Changing a minibinder against an AraC/XylS-type protein

The binder covers a mostly helical surface of its target, an HTH araC/xylS-type domain-containing protein from Staphylococcaceae, where nonpolar side chains lie among lysines and acidic residues. Nothing here is measured in the laboratory: the structures and the effects on binding are all computed predictions.

Target sequence: MSKLNLTQSRWNDIKNNNSNADDQFIYAVKSTMIFCKPSCSAKLPVKENVTLYNDYNDAIVAGYRPCKKCNPTGHFTDKEEWCIQIKNYIIRHYHQPVSLEELANHCHGSLYHLSRVFKDLEGMTIMDYLHLVRTTEAKKLLADQTLDLNTIALAVGYKTASQFIKKFKLYFQLTPHKFRQQYTKL

The starting binder, 94 residues long, is the first lead: MKSRKERRKGFKKFLKKIASLSAEEFEKFFKELYEKMSPEERKKADYIKAEAKRLALVLGGDPDNPDEYFIILKQFFRSFNAFRLFKIYEKVNQ

This is the structural model for those sequences.
Amino acid sequence: MSKLNLTQSRWNDIKNNNSNADDQFIYAVKSTMIFCKPSCSAKLPVKENVTLYNDYNDAIVAGYRPCKKCNPTGHFTDKEEWCIQIKNYIIRHYHQPVSLEELANHCHGSLYHLSRVFKDLEGMTIMDYLHLVRTTEAKKLLADQTLDLNTIALAVGYKTASQFIKKFKLYFQLTPHKFRQQYTKL
Amino acid sequence: MKSRKERRKGFKKFLKKIASLSAEEFEKFFKELYEKMSPEERKKADYIKAEAKRLALVLGGDPDNPDEYFIILKQFFRSFNAFRLFKIYEKVNQ
């Protein structure tokens, strides 16, 4: 039996839509026979009708059905799932031109909605994340003294060495050339 | 209440401060701020730290070696979440 006590802390998690609790418990509402994750945006239930489970399978056995708004049988919120898809797309494709329209099609969402969700959750734009990935990969390539800067720029997805140098300096506060010199001073 | 110009100037000084910190200095600075964060601010900070470690791992590094992920973490805070961190810094130093 995996019923949980409805403590004040857990009730506060539900009241405040605390997504940190989404991996700890789900709540089932007797009046609707629906179960939700704590972060669910649905109307706050009457506390007396709430039962907690740590495993959604026990809620299903008890006769509750999953909420279609928050999808509690999924492991992440819809927003978190989209951000994971966006990041995975960027990890796979950073070395090529990245079209936000193609990314949105791959993720089955509108570009406007994906962009807002990513910025809200990750604290940066999708393009900022792309440049972070590219410049971090470029840092590792700079250890190989046989690779010129133009080759590195193209390998990580920039059209020109000038674009690469500008972005690298923005993120690492040194030009790629100066950063590379640190490896040779051993 | 600070003007928009004064806040922008303070934020630029903050960015220069963060950029000048070594990984060890940034770790100490971040730990001091973290202890003064709200629970929601801590959750966001924990997420960002976990993402920096994950990115270090995905790119072939050691996610448990601070020297390998703190550079990425510093960039997350300097470039992308810096204004949020600046507001916390401003609050605890005002």

1. Q: Binder leucine 55, in helix 3, rests against the target's Leu132. Is a variant changing leucine 55 to tyrosine predicted to bind worse?
A: Yes, far worse, and the starting design remains the current lead. No reliable bound arrangement emerges. Tyrosine is probably too long or too polar for this nonpolar spot.

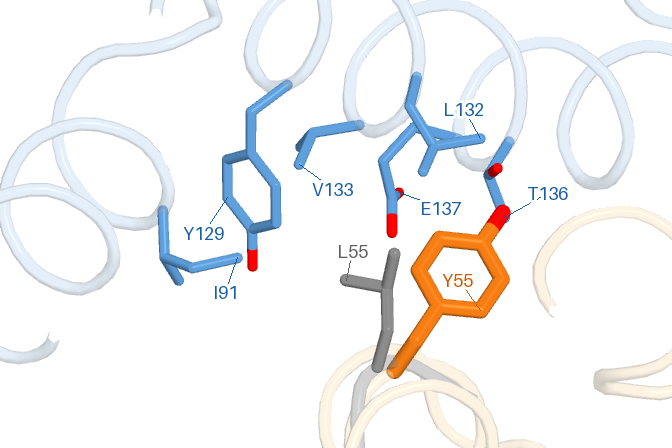
Leucine 55 to tyrosine, with the old side chain gray, the new one orange, and target residues including Tyr129, Leu132 and Val133 blue. These views use one predicted model apiece and draw its polar contacts as dashes; a bond that most other predictions lack is treated as absent in the text.

2. Q: Binder Arg54 lies near the like-charged target Lys87, Gln75 touches target Leu132 and Tyr171 and hydrogen-bonds to the latter's backbone, and Ala82 has no lasting contact. Does changing arginine 54 to aspartate, glutamine 75 to proline and alanine 82 to glycine reduce predicted affinity?
A: Yes, sharply, and the changes are dropped. The new contacts are uncertain. Proline and glycine both tend to destabilize helices, so helices 4 and 5 may suffer, but no single change can be blamed.

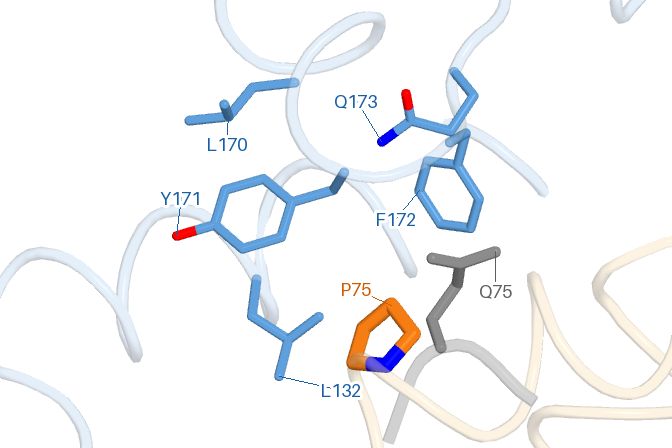
Glutamine 75 to proline, near target Leu132, Tyr171 and Phe172.

3. Q: Binder Ile72 meets target Thr136, Gln75 meets target Leu132 and Tyr171, and Asn81 meets target Gly123. Does changing isoleucine 72 to valine, glutamine 75 to aspartate and asparagine 81 to glutamate hurt modelled binding?
A: Yes, badly, so the current lead stands. The variant cannot be placed with confidence. Shortening two side chains on helix 4, one becoming charged beside nonpolar partners, may be the cause.

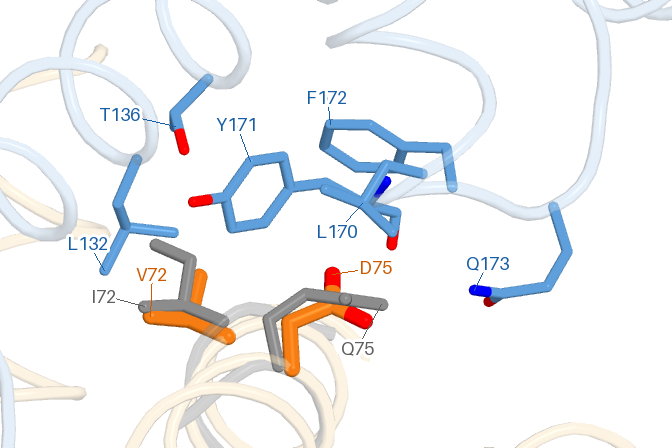
Glutamine 75 to aspartate and isoleucine 72 to valine, near target Leu132, Thr136 and Tyr171.

4. Q: Binder Val58 leans on target Ile91, and binder Ile72 on target Thr136. Is binding expected to be worse after changing valine 58 to isoleucine and isoleucine 72 to lysine?
A: Yes, much worse, and neither is kept. Without a dependable model of the complex, crowding at position 58 and a poorly accommodated charge at 72 are both possibilities.

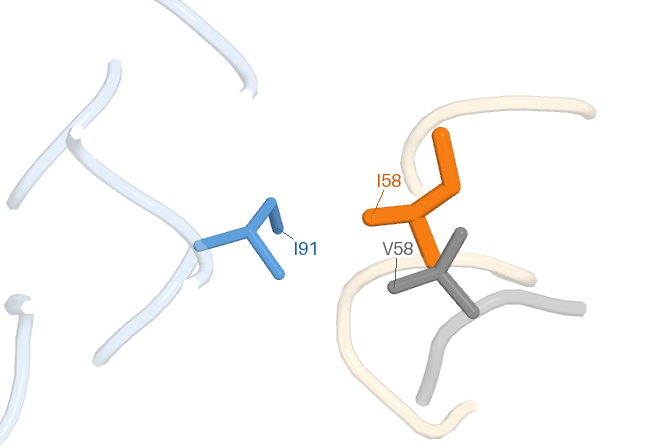
Valine 58 to isoleucine, beside target Ile91.

5. Q: Binder Glu51 forms a salt bridge with target Lys87, though it also lies near target Glu122. Binder Phe76 covers target Met124 and Leu132. Does changing glutamate 51 to arginine and phenylalanine 76 to isoleucine lower computed affinity?
A: Yes, steeply, and both are discarded. The binder's placement becomes unclear. Reversing the charge probably turns attraction to Lys87 into repulsion, and branched isoleucine may also fit poorly.

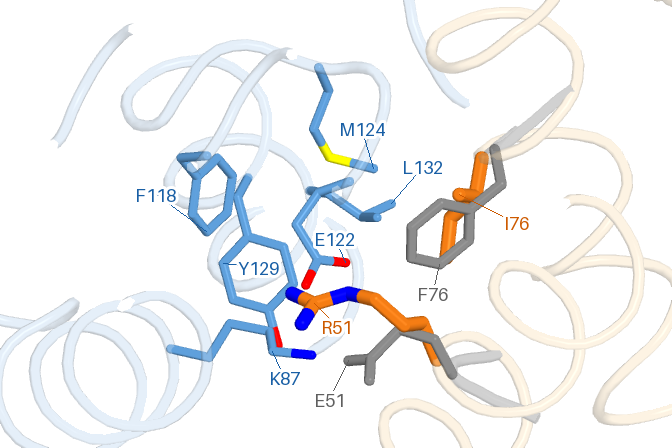
Glutamate 51 to arginine and phenylalanine 76 to isoleucine, near target Lys87, Glu122, Met124 and Leu132.

6. Q: Binder Lys12 in helix 1 and Glu41 in helix 3 make no consistent contact with the target. Does changing lysine 12 to arginine and glutamate 41 to aspartate harm predicted binding?
A: No, it is essentially unchanged, and the current lead stays. Both replacements keep their charge and gain no partner. Binder Phe80 loses touch with target Met124 and Asp128 at no evident cost.

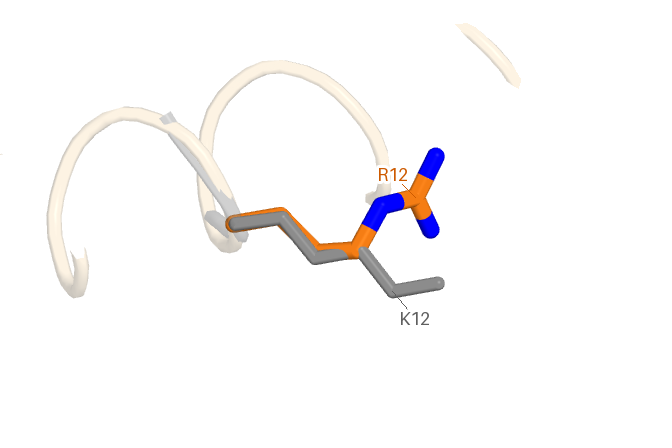
Lysine 12 to arginine, with no target residue close enough to draw.

7. Q: Binder Lys44 hydrogen-bonds to the backbone of target Leu121, Arg54 sits near target Lys87, and Phe76 touches target Met124 and Leu132. Is a variant changing lysine 44 to arginine, arginine 54 to tryptophan and phenylalanine 76 to methionine predicted to bind worse?
A: No, better, and it becomes the current lead. Arg44 keeps the hydrogen bond, Trp54 lies against target Arg65, Lys87 and Ile91, and Met76 touches Leu132. Relief of charge repulsion or a better fit of the new side chains could contribute, but this round cannot separate them.

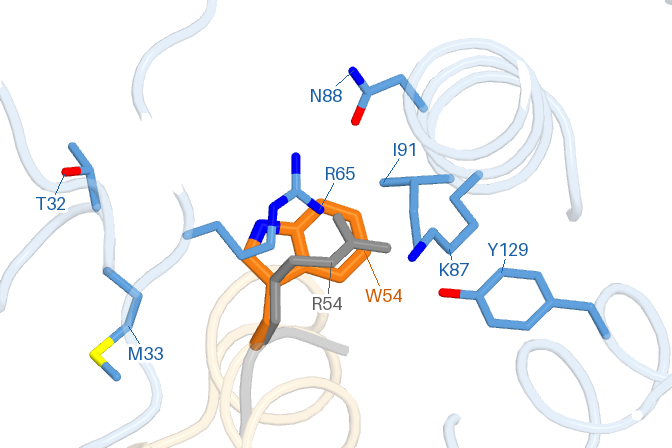
Arginine 54 to tryptophan, near target Arg65, Lys87 and Ile91.

8. Q: Binder Trp54 now contacts target Arg65, Lys87 and Ile91. Does changing tryptophan 54 to arginine, its original identity, reduce predicted affinity?
A: No, affinity seems steady, and the current lead keeps tryptophan. Arg54 is again close to Lys87 but hydrogen-bonds to target Asn88, perhaps compensating. The previous gain may therefore owe more to binder Arg44, Met76 or both.

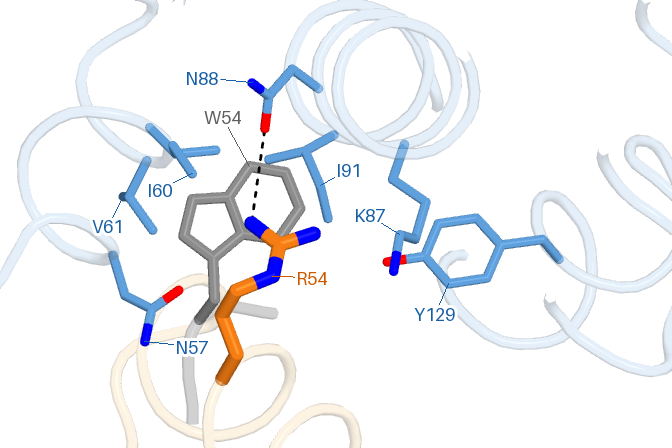
Tryptophan 54 to arginine, near target Lys87, Asn88 and Ile91.

9. Q: Binder Leu59 and Ile72 both touch target Thr136, and Leu59's backbone hydrogen-bonds to target Lys140. Does changing leucine 59 to alanine and isoleucine 72 to methionine hurt modelled binding?
A: Yes, severely, and the pair is set aside. No trustworthy complex results. Reshaping both side chains may undo a close fit where helices 3 and 4 meet Thr136.

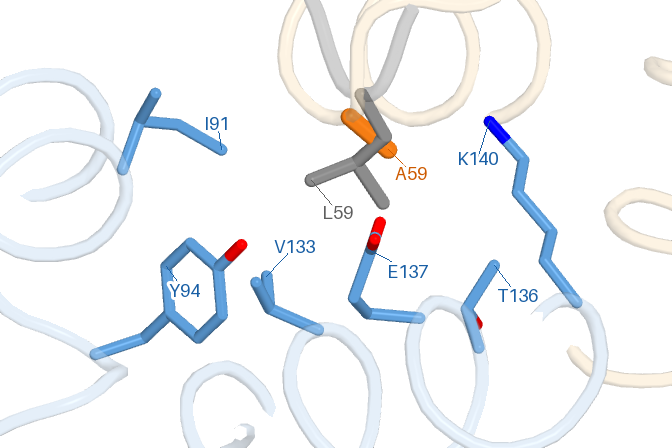
Leucine 59 to alanine, near target Thr136, Glu137 and Lys140.

10. Q: Binder Leu59 still sits by target Thr136 and Lys140. Is binding expected to worsen on changing only leucine 59 to tryptophan?
A: Yes, greatly, so leucine stays. The new contacts cannot be established, but this lone change suggests that the site is particular about shape and cannot house a large ring.

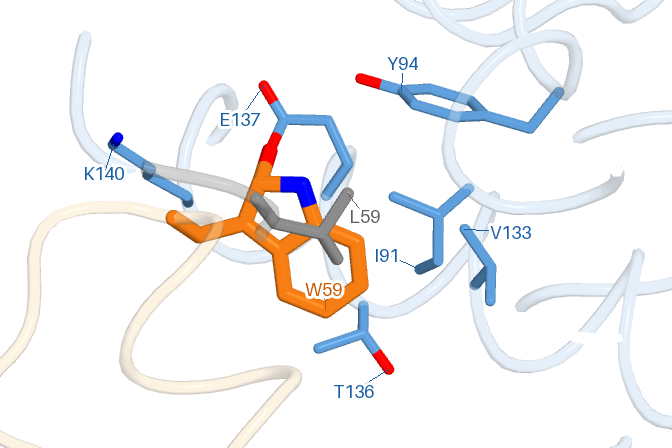
Leucine 59 to tryptophan, near target Tyr94, Thr136 and Lys140.

11. Q: Binder Trp54 touches target Arg65, Lys87 and Ile91, Leu57 touches target Ser31, Thr32 and Met33, and Gln75 touches and hydrogen-bonds to target Tyr171. Does changing tryptophan 54 to phenylalanine, leucine 57 to lysine and glutamine 75 to proline lower computed affinity?
A: Yes, by a wide margin, and none is carried forward. The binding arrangement is unresolved. Proline in helix 4 is again a suspect, though the smaller ring or the new charge could also matter.

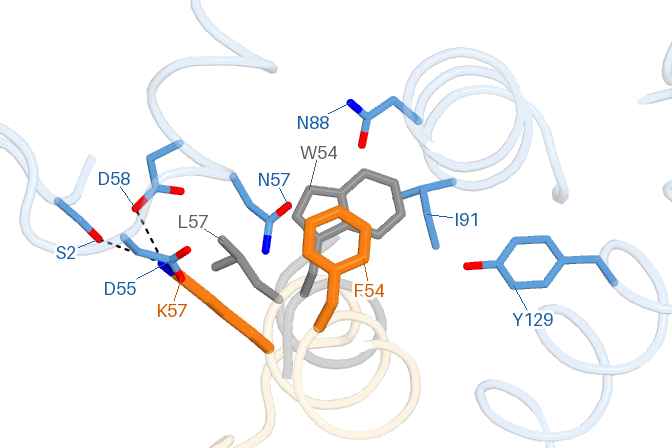
Tryptophan 54 to phenylalanine and leucine 57 to lysine, with target residues including Asn57, Asn88 and Ile91.

12. Q: Binder Arg44 hydrogen-bonds to the backbone of target Leu121, while binder Leu59 engages target Thr136 and Lys140. Does changing arginine 44 to alanine and leucine 59 to isoleucine harm predicted binding?
A: Yes, heavily, and the current lead is retained. The model finds no convincing placement. Alanine cannot make a side-chain hydrogen bond and isoleucine branches differently from leucine, so helix 3 may lose its hold at either end.

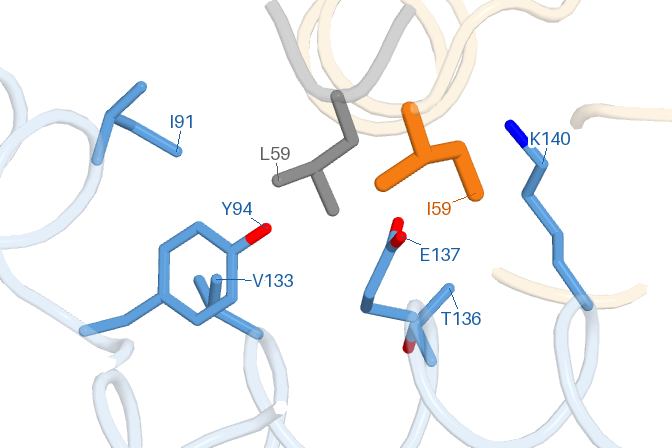
Leucine 59 to isoleucine, near target Val133, Thr136 and Lys140.

13. Q: Binder Phe70, in helix 4, has no regular partner on the target. Is a variant changing phenylalanine 70 to isoleucine predicted to bind worse?
A: No, better, and it takes over as the current lead. Ile70 has no partner either, and binder Ala19 loses contact with target Gln173. The contacts do not explain the gain, which might arise within the binder's own fold.

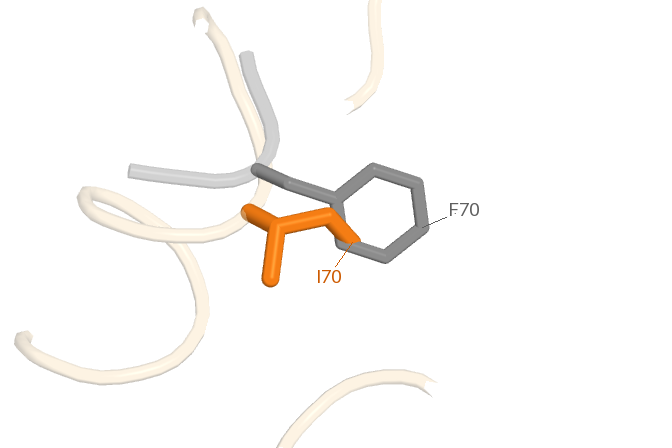
Phenylalanine 70 to isoleucine, with no target residue near enough to show.

14. Q: Binder Ile71 touches target Lys139 and Phe172, and Phe80 in helix 5 spreads over target Met124, Asp128, Leu132 and Tyr171. Does changing isoleucine 71 to serine and phenylalanine 80 to glutamate reduce predicted affinity?
A: No, affinity seems to rise greatly, and both join the current lead. Ser71 hydrogen-bonds to Lys139, while Glu80 rests on target Gly123 and forms a backbone-to-backbone hydrogen bond with it. Binder Ala19, Leu59 and Met76 gain contact with target Gln173, Glu137 and Met124, respectively. Shedding bulk may let the binder settle more closely, though neither change can take the credit alone.

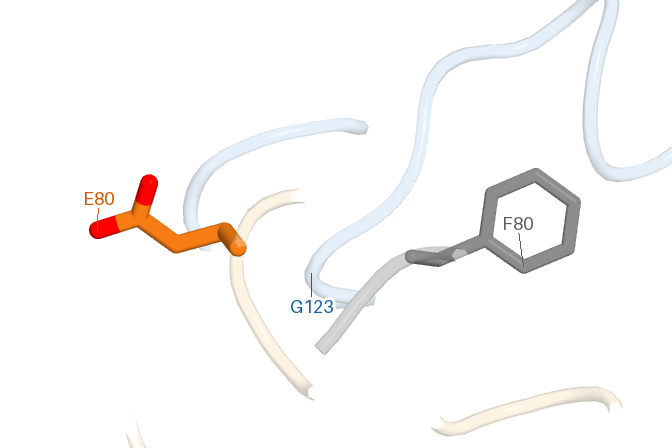
Phenylalanine 80 to glutamate, beside target Gly123.

15. Q: Binder Lys17 has no stable contact, while Gln75 touches target Leu132 and Tyr171 and hydrogen-bonds to the latter's backbone. Does changing lysine 17 to tyrosine and glutamine 75 to leucine hurt modelled binding?
A: No, it is about the same, and the changes are not adopted. Tyr17 finds no partner, and Leu75 trades the hydrogen bond for contact with target Phe172. Binder Arg44 and Ser79 gain hydrogen bonds to the target's Glu122 backbone and Asp128, respectively, while binder Leu55 and Met76 leave Leu132. The gains and losses plausibly cancel.

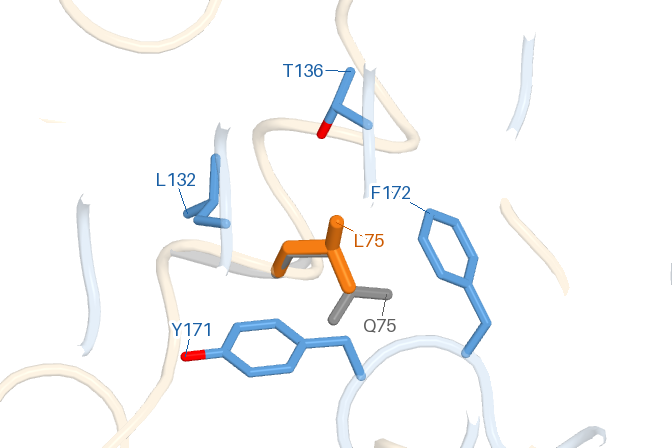
Glutamine 75 to leucine, near target Leu132, Tyr171 and Phe172.

16. Q: Binder Tyr47 lies on target Leu121 and Glu122 and hydrogen-bonds to the latter, Val58 touches target Ile91, and Arg78 touches target Tyr171. Is binding expected to be worse after changing tyrosine 47 to serine, valine 58 to asparagine and arginine 78 to lysine?
A: Yes, far worse, so the current lead holds. Asn58 and Lys78 keep their partners, but Ser47 no longer reaches the target. Losing tyrosine's ring and hydrogen bond is a likely cost, as is placing polar asparagine against Ile91.

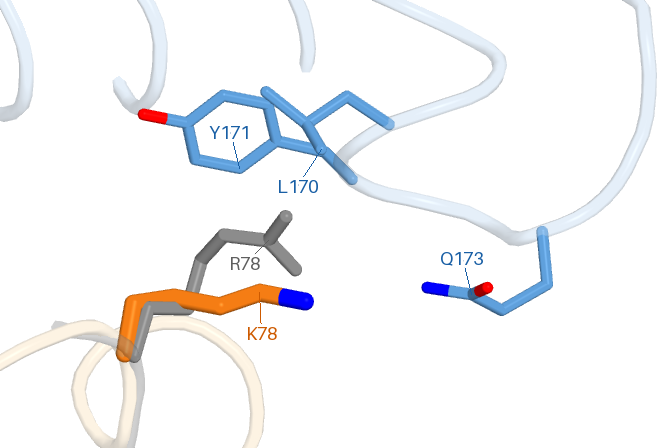
Arginine 78 to lysine, near target Leu170, Tyr171 and Gln173.

17. Q: Binder Asp67, in helix 4, makes no persistent contact with the target. Does changing aspartate 67 to asparagine lower computed affinity?
A: No, it seems level, and the current lead keeps aspartate. Asn67 also lacks a partner, suggesting that this charge matters little.

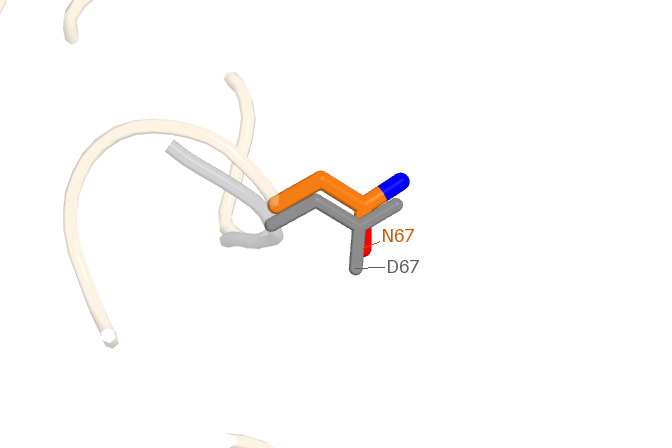
Aspartate 67 to asparagine, with no target residue within drawing range.

18. Q: Binder Phe30, in helix 2, has no settled contact, and Val58 rests on target Ile91. Does changing phenylalanine 30 to histidine and valine 58 to alanine harm predicted binding?
A: No, it helps, and this variant becomes the current lead. His30 finds no partner and Ala58 still touches Ile91. Binder Glu51 gains a salt bridge to target Arg65, binder Trp54 meets the same arginine, and binder Leu57 reaches target Met33. The smaller alanine may let helix 3 sit closer, but an effect of His30 cannot be excluded.

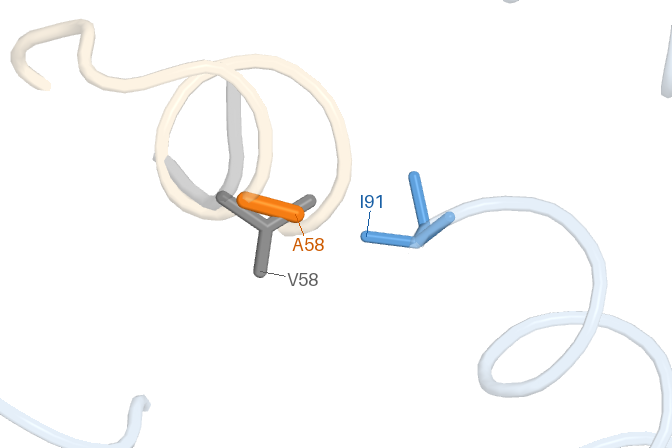
Valine 58 to alanine, beside target Ile91.

The best design overall carries the changes from rounds 7, 13, 14 and 18: His30, Arg44, Trp54, Ala58, Ile70, Ser71, Met76 and Glu80. It is predicted to bind far better than the starting design, and its interface is modelled with confidence.

Final sequence: MKSRKERRKGFKKFLKKIASLSAEEFEKFHKELYEKMSPEERKRADYIKAEAKWLALALGGDPDNPDEYISILKQMFRSENAFRLFKIYEKVNQ

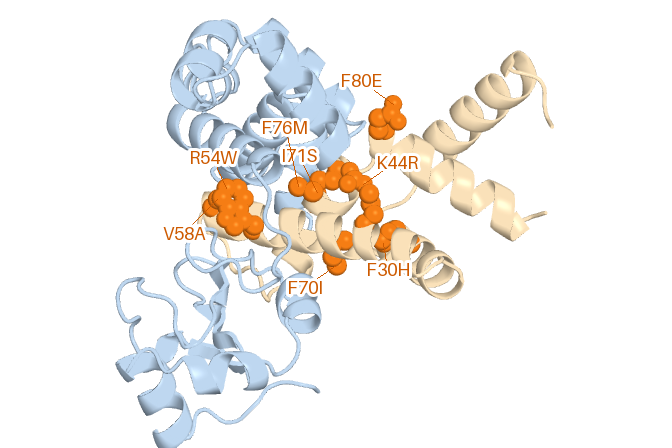
The whole final complex, with the target pale blue, the binder pale orange and the side chains that differ from the start as orange spheres.

The predictions favor a binder whose helices 3 and 4 fit closely around the target's Ile91, Leu132 and Thr136. That means medium-sized nonpolar side chains at binder Leu55, Leu59, Ile72 and Met76, and a small one at 58. The evidence is clearest at 55 and 59, where a large aromatic ring alone is enough to spoil predicted binding. The other three change only in combination.

Around this center, the favored design supplies polar partners. Binder Arg44 hydrogen-bonds to the target's Leu121 backbone, Tyr47 reaches target Glu122, and acidic Glu51 pairs with target Arg65 and Lys87. Serine at 71 and glutamate at 80, taken together, are preferred to bulky nonpolar residues, with hydrogen bonds to target Lys139 and between the binder's backbone and target Gly123. Binder position 54 accepts tryptophan or arginine, and 75 appears to accept glutamine or leucine. Isoleucine at 70 helps without a steady contact of its own.

The predictions argue against large rings at binder positions 55 and 59. Less certainly, because each comes with other changes, they also discourage proline or aspartate at 75, positive charge at 51 or 72, a polar residue at 58, and short side chains at 44 or 47.